# Mutational analysis of a minibinder against a Streptomyces AbiEii/AbiGii toxin family protein

The target was a nucleotidyl transferase of the AbiEii/AbiGii toxin family from Streptomyces.

Target sequence: MNLTELHRRLLTDVLAVGTPYPLALTGGYAVRAHGLVDRLSQDLDVATENPEGMEKIAATVRAGLEERGWRVRALETDPLSARLIVTDPNTGEECEVDVLKEALWRPPVQTDYGLVLSLEDVVGTKVRALSDRGLARDLIDVRAAADRWSHPELEELGRRHARDTFGIKGPGPIMVRGL

Starting binder sequence: MTIRLSVDPDTVTLFIEHRGRRALVVVDPDGDTAYSGPSAEPEPDDRSTPDEVQRLFEAIAREVAARAFAEQARRR

Predicted starting complex, target first:
Amino acid sequence: MNLTELHRRLLTDVLAVGTPYPLALTGGYAVRAHGLVDRLSQDLDVATENPEGMEKIAATVRAGLEERGWRVRALETDPLSARLIVTDPNTGEECEVDVLKEALWRPPVQTDYGLVLSLEDVVGTKVRALSDRGLARDLIDVRAAADRWSHPELEELGRRHARDTFGIKGPGPIMVRGL
Amino acid sequence: MTIRLSVDPDTVTLFIEHRGRRALVVVDPDGDTAYSGPSAEPEPDDRSTPDEVQRLFEAIAREVAARAFAEQARRR
Repeated sequence: MNLTELHRRLLTDVLAVGTPYPLALTGGYAVRAHGLVDRLSQDLDVATENPEGMEKIAATVRAGLEERGWRVRALETDPLSARLIVTDPNTGEECEVDVLKEALWRPPVQTDYGLVLSLEDVVGTKVRALSDRGLARDLIDVRAAADRWSHPELEELGRRHARDTFGIKGPGPIMVRGL
Repeated sequence: MTIRLSVDPDTVTLFIEHRGRRALVVVDPDGDTAYSGPSAEPEPDDRSTPDEVQRLFEAIAREVAARAFAEQARRR
């Protein structure tokens, strides 16, 4: 497992605290855990399909991390996501932890990173993110997946993770362009 | 159809699975929704589009949430 020391310790603790849901790793480190890319990520992203309210999940994660010696500040909590800033009080180093609700196509898998979303669900969430925001990291990750899936297959994976928030629809048809 | 739900003061969250389609729907007291899905392994004869499934699941979620909010109000 190839993470910064901060991220390694924090991921271990987040997944341990998140066991009841369960929380599973997604995002940039999940792409790395599946061997698609060899880049470090700035954030830790975890997901669950557990219907427990996001406020309660975020409170459980915060309390569990605080019991383990982390300092936690909640930035925002939405119906489908929560953002926490976690600080190691001994070093002052920080990491954002994002907690997401995601309906999953496949069960999560155990890896040397811990519990991780399936490759298909990780890629699907990245295709959706690329369509929504177009970040360079999303493009890098989707392009790495294009060695394994055709563009129509990537688009289908992305459609499985479509996301609307209170009457605001995401972008139109999910398209993979510029790969 | 399988429905699992959680009731909070300001929202009801549902996990819905029906005919291999899975989604999370959050409903507020005004009936507005946040939606993730549908994550699906389609049955061979399922011709429903993702938009049709979402409309169905949101309609179900609103009805279930309305009952849950009404029950919550009676317990106050």

All structures, and all judgements of whether a mutation strengthened, weakened or preserved binding, were computed rather than measured.

(1) S6T/A34K in the binder produced far looser predicted binding than the starting design, the initial baseline. Binder S6, on strand 1, had rested against target E52, and A34, on strand 4, against target P79, L80 and F166. The variant could not be placed reliably on the target. A long, charged lysine probably suited that nonpolar patch poorly, although its effect was not separated from that of S6T.

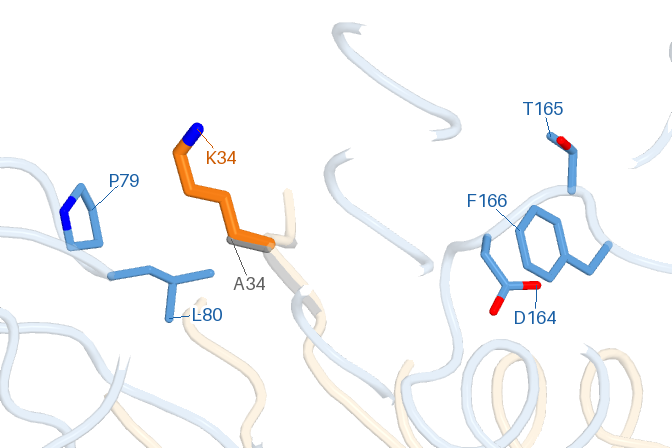
A34K beside target P79, L80, D164, T165 and F166, with the old side chain in gray, the new one in orange and target residues in blue. These views use one predicted model apiece and draw its polar contacts as dashes; the description keeps to bonds found in a majority of the models.

(2) Following S6D/G37S/Q54N, predicted binding was greatly reduced, and no dependable complex emerged. In the baseline, binder G37 on strand 4 formed a backbone hydrogen bond with target A162, and Q54 on helix 1 hydrogen-bonded to target D164. Serine may have crowded the paired backbones, the shorter asparagine may have fallen out of reach, or aspartate may have been repelled by target E52.

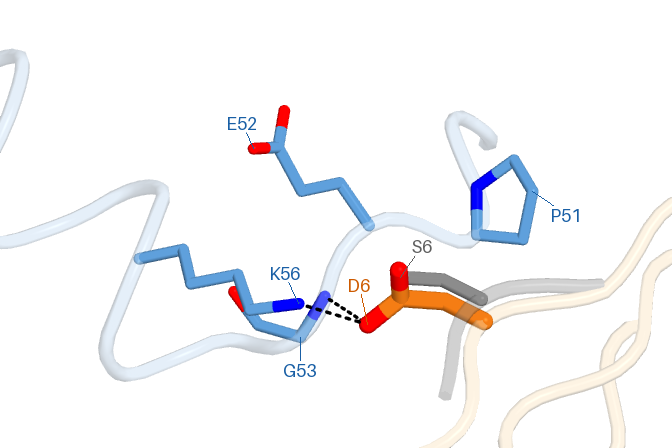
S6D with target P51, E52, G53 and K56.

(3) In a word, the prediction for D8K/F15Y/D28S was worse, and by a wide margin. Binder D8 had formed a salt bridge with target K56, F15 had lain against target E49 and P51, and D28 had met target F166. The new binding mode was uncertain. Placing like charges together at the former salt bridge was a plausible cost, but either accompanying mutation could have contributed.

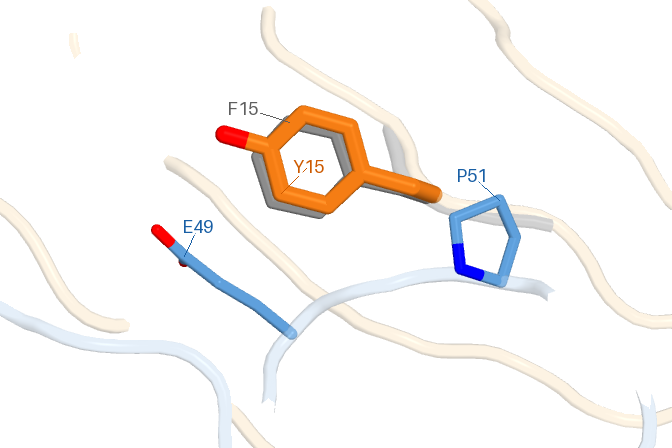
F15Y with target E49 and P51.

(4) When T33Y/A34K was introduced, computed binding went down sharply, leaving no trustworthy arrangement of the chains. Binder T33 had bonded to target F166 through the backbone, an interaction that tyrosine could in principle have kept. The recurrence of A34K in a large loss strengthened the suspicion that lysine fitted badly beside target L80 and F166.

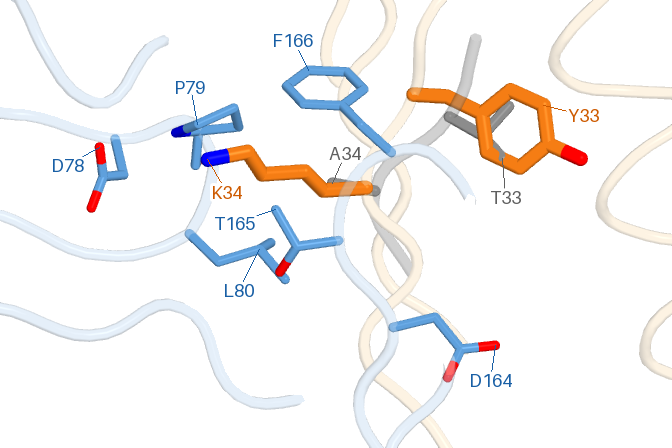
T33Y/A34K laid onto the baseline pose, with target D78, P79, L80, D164, T165 and F166.

(5) In the presence of G37W/E41Q, modelled binding appeared greatly diminished. Binder E41, in a loop, had leaned on target W105, while G37 had paired with target A162. No reliable structure resulted, but this variant and variant 2 were both consistent with a close backbone approach that left little room for a side chain at position 37.

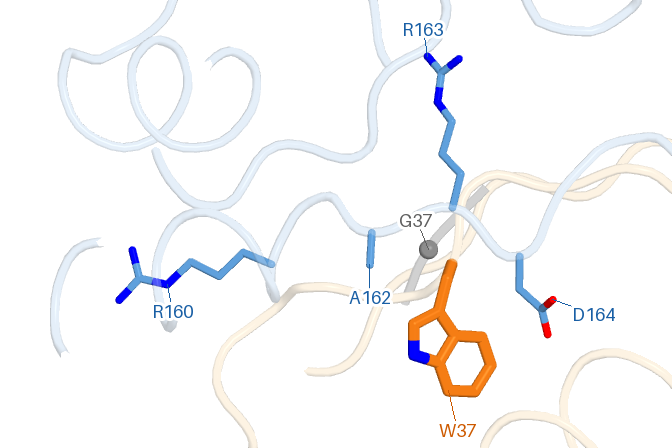
G37W with target R160, A162, R163 and D164.

(6) The L14R/E41Y variant fell far short of the baseline in predicted binding, and its placement was unresolved. Binder L14, on strand 2, had only grazed target P51, so its contacts explained little. Arginine there may have disturbed the binder's own fold, or tyrosine may have altered how the loop met target W105.

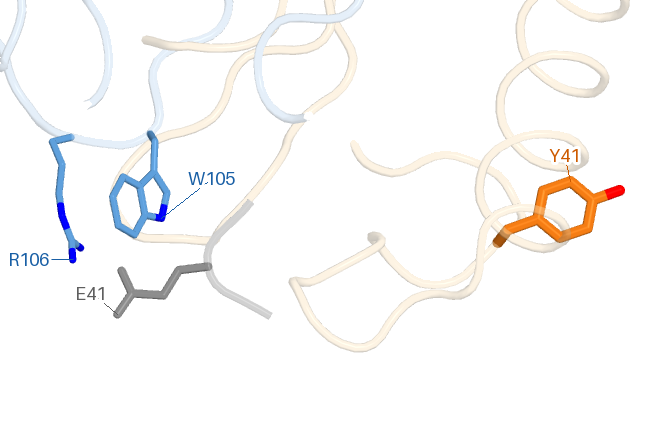
E41Y laid onto the baseline pose, with target W105 and R106.

(7) F15L/D32R, compared with the still unchanged baseline, produced tighter predicted binding and was carried forward. On strand 2, binder L15 kept the contact with target E49 but gave up that with P51. On strand 4, R32 lay against target F166, as aspartate had. Binder S39 gained contact with target R160, while binder D28 lost contact with target F166. Arginine's long side chain and flat guanidinium group may have suited the aromatic ring better, though neither mutation was tested alone.

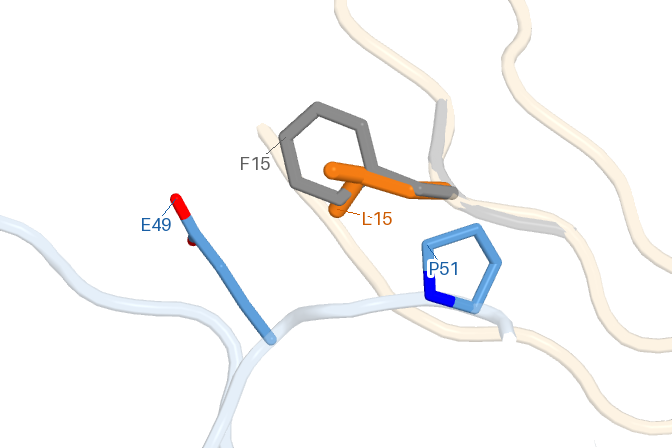
F15L with target E49 and P51.

(8) Following T2S/T11Q/L56V, predicted binding was enhanced, and the variant became the baseline. None of the replaced residues had touched the target consistently, and of the new ones only Q11, on strand 2, brushed target G53 and M54. Elsewhere, binder S36 gained a hydrogen bond to the backbone of target A103. Binder S39 exchanged a hydrogen bond to the target backbone at W105 for one at R160, while ceasing to pack against R160, and binder D8 no longer packed against target K56. The benefit may therefore have come indirectly, from a small resettling of the interface.

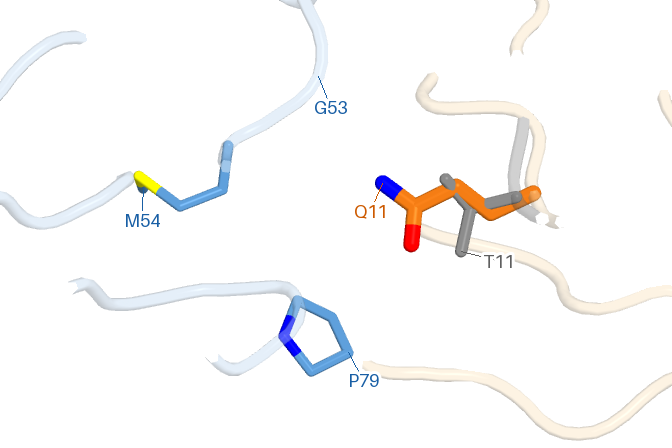
T11Q with target G53, M54 and P79.

(9) The computed verdict on S6N/D51S was, in a word, better, and both mutations were retained. Binder N6 reached target P51 as well as E52, whereas loop position 51 of the binder made no lasting contact before or after. Binder A34 gained packing against target F166, and S39 left target A103 and L104 to hydrogen-bond with the backbone of target R159. Either the broader contact on strand 1 or the rearranged loop could have accounted for the gain.

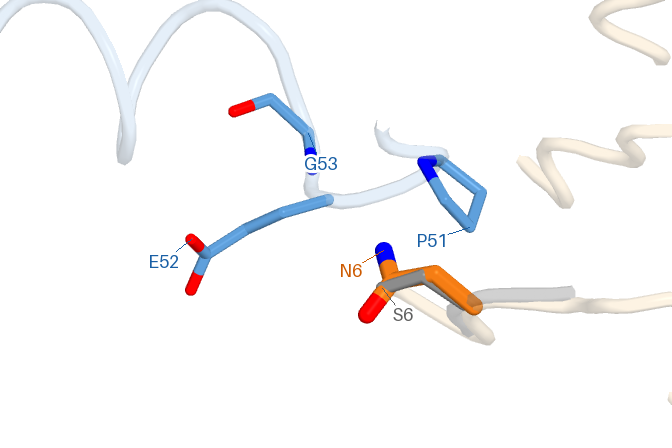
S6N with target P51, E52 and G53.

(10) When R32E/P44A/D46Q was made, predicted binding stayed about level, and the baseline was kept. Binder E32 only skimmed target F166, against which arginine had packed. In the loop, A44 had no stable contact, like the proline before it, and Q46 newly brushed target P173. Unless these changes offset one another, a positive charge at position 32 was not essential.

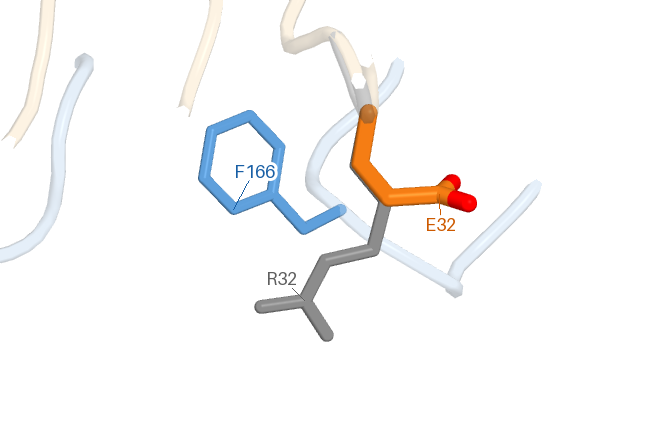
R32E with target F166.

(11) In the presence of L15N/S48P, modelled binding appeared diminished, and the variant was set aside. Binder N15 hydrogen-bonded to the backbone of target E49 in place of leucine's packing, and P48 lost serine's faint contact with target K169. A hydrogen bond may not have repaid the loss of nonpolar contact and the cost of desolvating an amide, although proline could also have constrained the loop unfavorably.

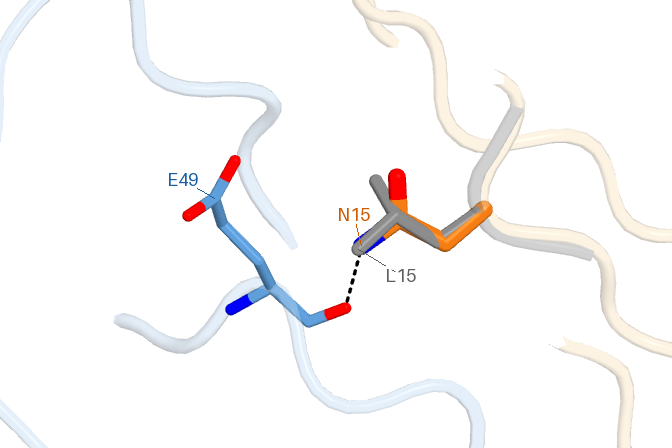
L15N with target E49.

(12) L24R/A34M/D45I produced much looser predicted binding than the baseline, with no credible docked structure. Binder L24, on strand 3, had nestled against target E49, K101 and E102, A34 had met target L80 and F166, and D45 had lightly touched target P173. Leucine probably packed on the hydrocarbon portions of its charged neighbors, a role that arginine may have filled poorly. Because methionine is nonpolar, any penalty at position 34 would point to size as well as charge.

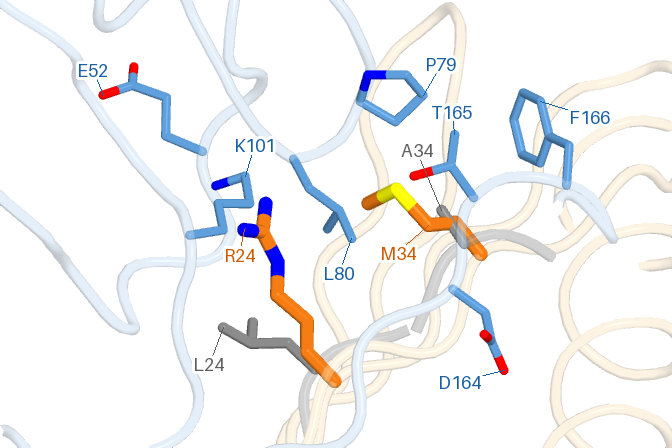
L24R/A34M laid onto the baseline pose, with target E52, P79, L80, K101, D164, T165 and F166.

(13) Following S39N/E41K/R47Y, predicted binding was essentially unaltered, and these loop mutations were not adopted. Binder N39 kept the backbone pairing with target R159, lost serine's additional hydrogen bond there and packed against target A162. Y47 newly rested on target R159, while K41, like glutamate, scarcely touched it. The added packing may simply have balanced the lost bond.

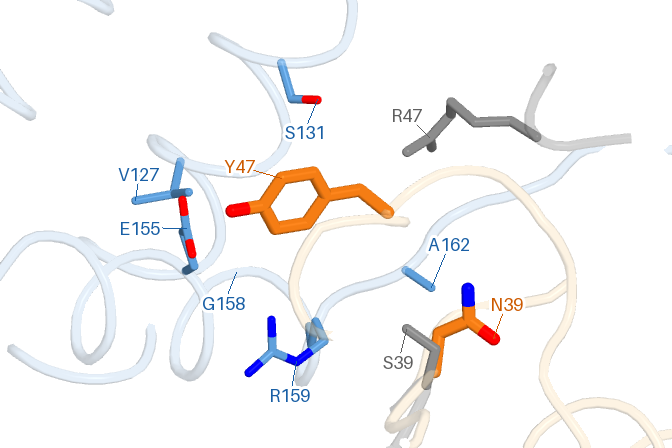
S39N/R47Y, with the old binder laid onto the new pose, beside target V127, S131, E155, G158, R159 and A162.

(14) The L24N/T33Y/A34R variant greatly underperformed the baseline in predicted binding and could not be positioned with confidence. It removed the leucine that had packed against target E49, K101 and E102, and enlarged both strand 4 residues that had paired with or packed on target F166. Every variant replacing A34 had fared very poorly, which suggested a tight space, although each carried other mutations.

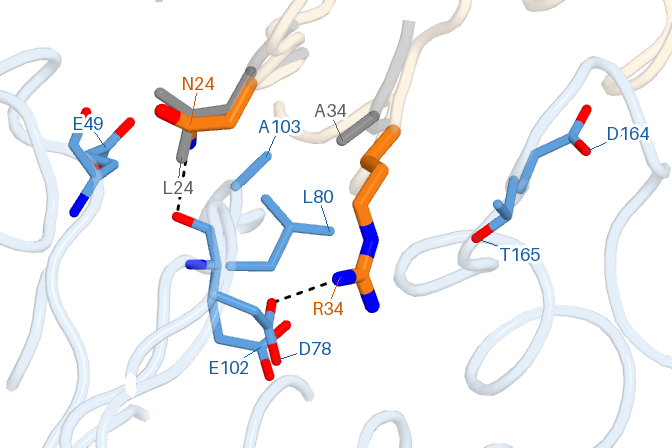
L24N/A34R with target E49, D78, L80, E102, A103, D164 and T165.

(15) In a word, the prediction for N6S/R47N was neutral, and the baseline stood. Restored to serine, binder position 6 kept its contact with target E52 but lost that with P51. Position 47 had no persistent contact in either form, and binder Y35 gained packing against target A162. This tolerance cast doubt on N6 as the sole source of the gain in variant 9.

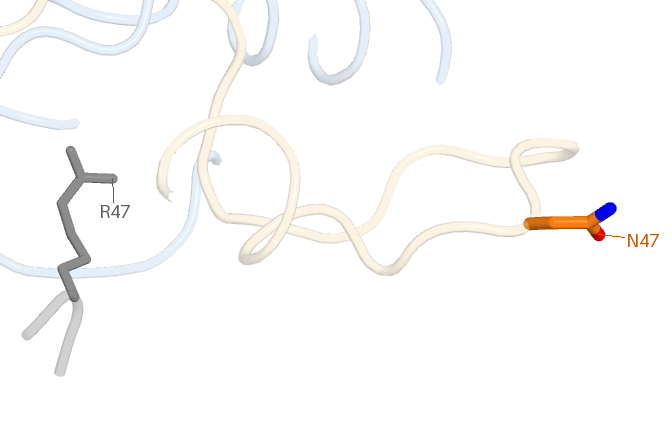
R47N, with the old binder laid onto the new pose and no target residue near enough to be drawn.

The best design overall was variant 9, which carried T2S/S6N/T11Q/F15L/D32R/D51S/L56V. It was predicted to bind far better than the starting design, and its interface was modelled with confidence.

Final binder sequence: MSIRLNVDPDQVTLLIEHRGRRALVVVDPDGRTAYSGPSAEPEPDDRSTPSEVQRVFEAIAREVAARAFAEQARRR

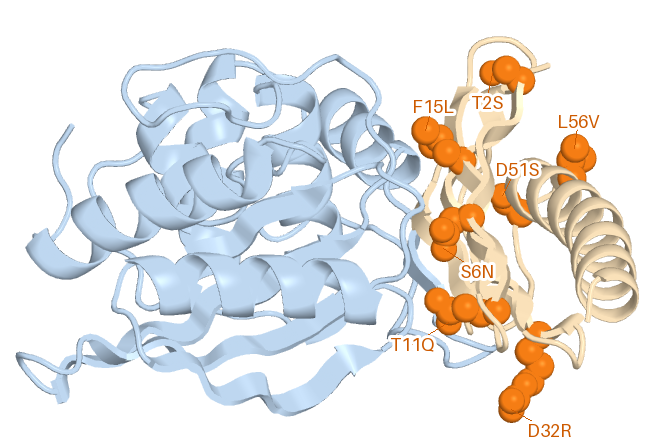
The final complex, with the target in pale blue, the binder in pale orange and side chains that differ from the start as orange spheres.

Taken together, the predictions favored a binder whose strand 4 paired with the target backbone: T33 with target F166, Y35 with D164 and G37 with A162, extended by loop residue S39 with target R159. Polar side chains supported this pairing, with binder S36 bonding to the backbone of target A103 and Q54 to target D164. Small residues appeared preferable at binder positions 34 and 37, with alanine fitting against target L80 and F166.

Across the rest of the sheet, the favored design set leucines at positions 15 and 24 against target E49, the latter also meeting K101 and E102. Binder V26 covered target P79, and R4, N6 and T13 gathered around target P51. Binder position 6 accepted serine or asparagine, position 32 accepted either charge, and several loop positions tolerated substitution. The predictions argued against bulky or charged residues at position 34, an added side chain at 37, tyrosine at 33 and polar replacements for the leucines at 15 and 24, although each of these preferences was inferred from mutations made in combination.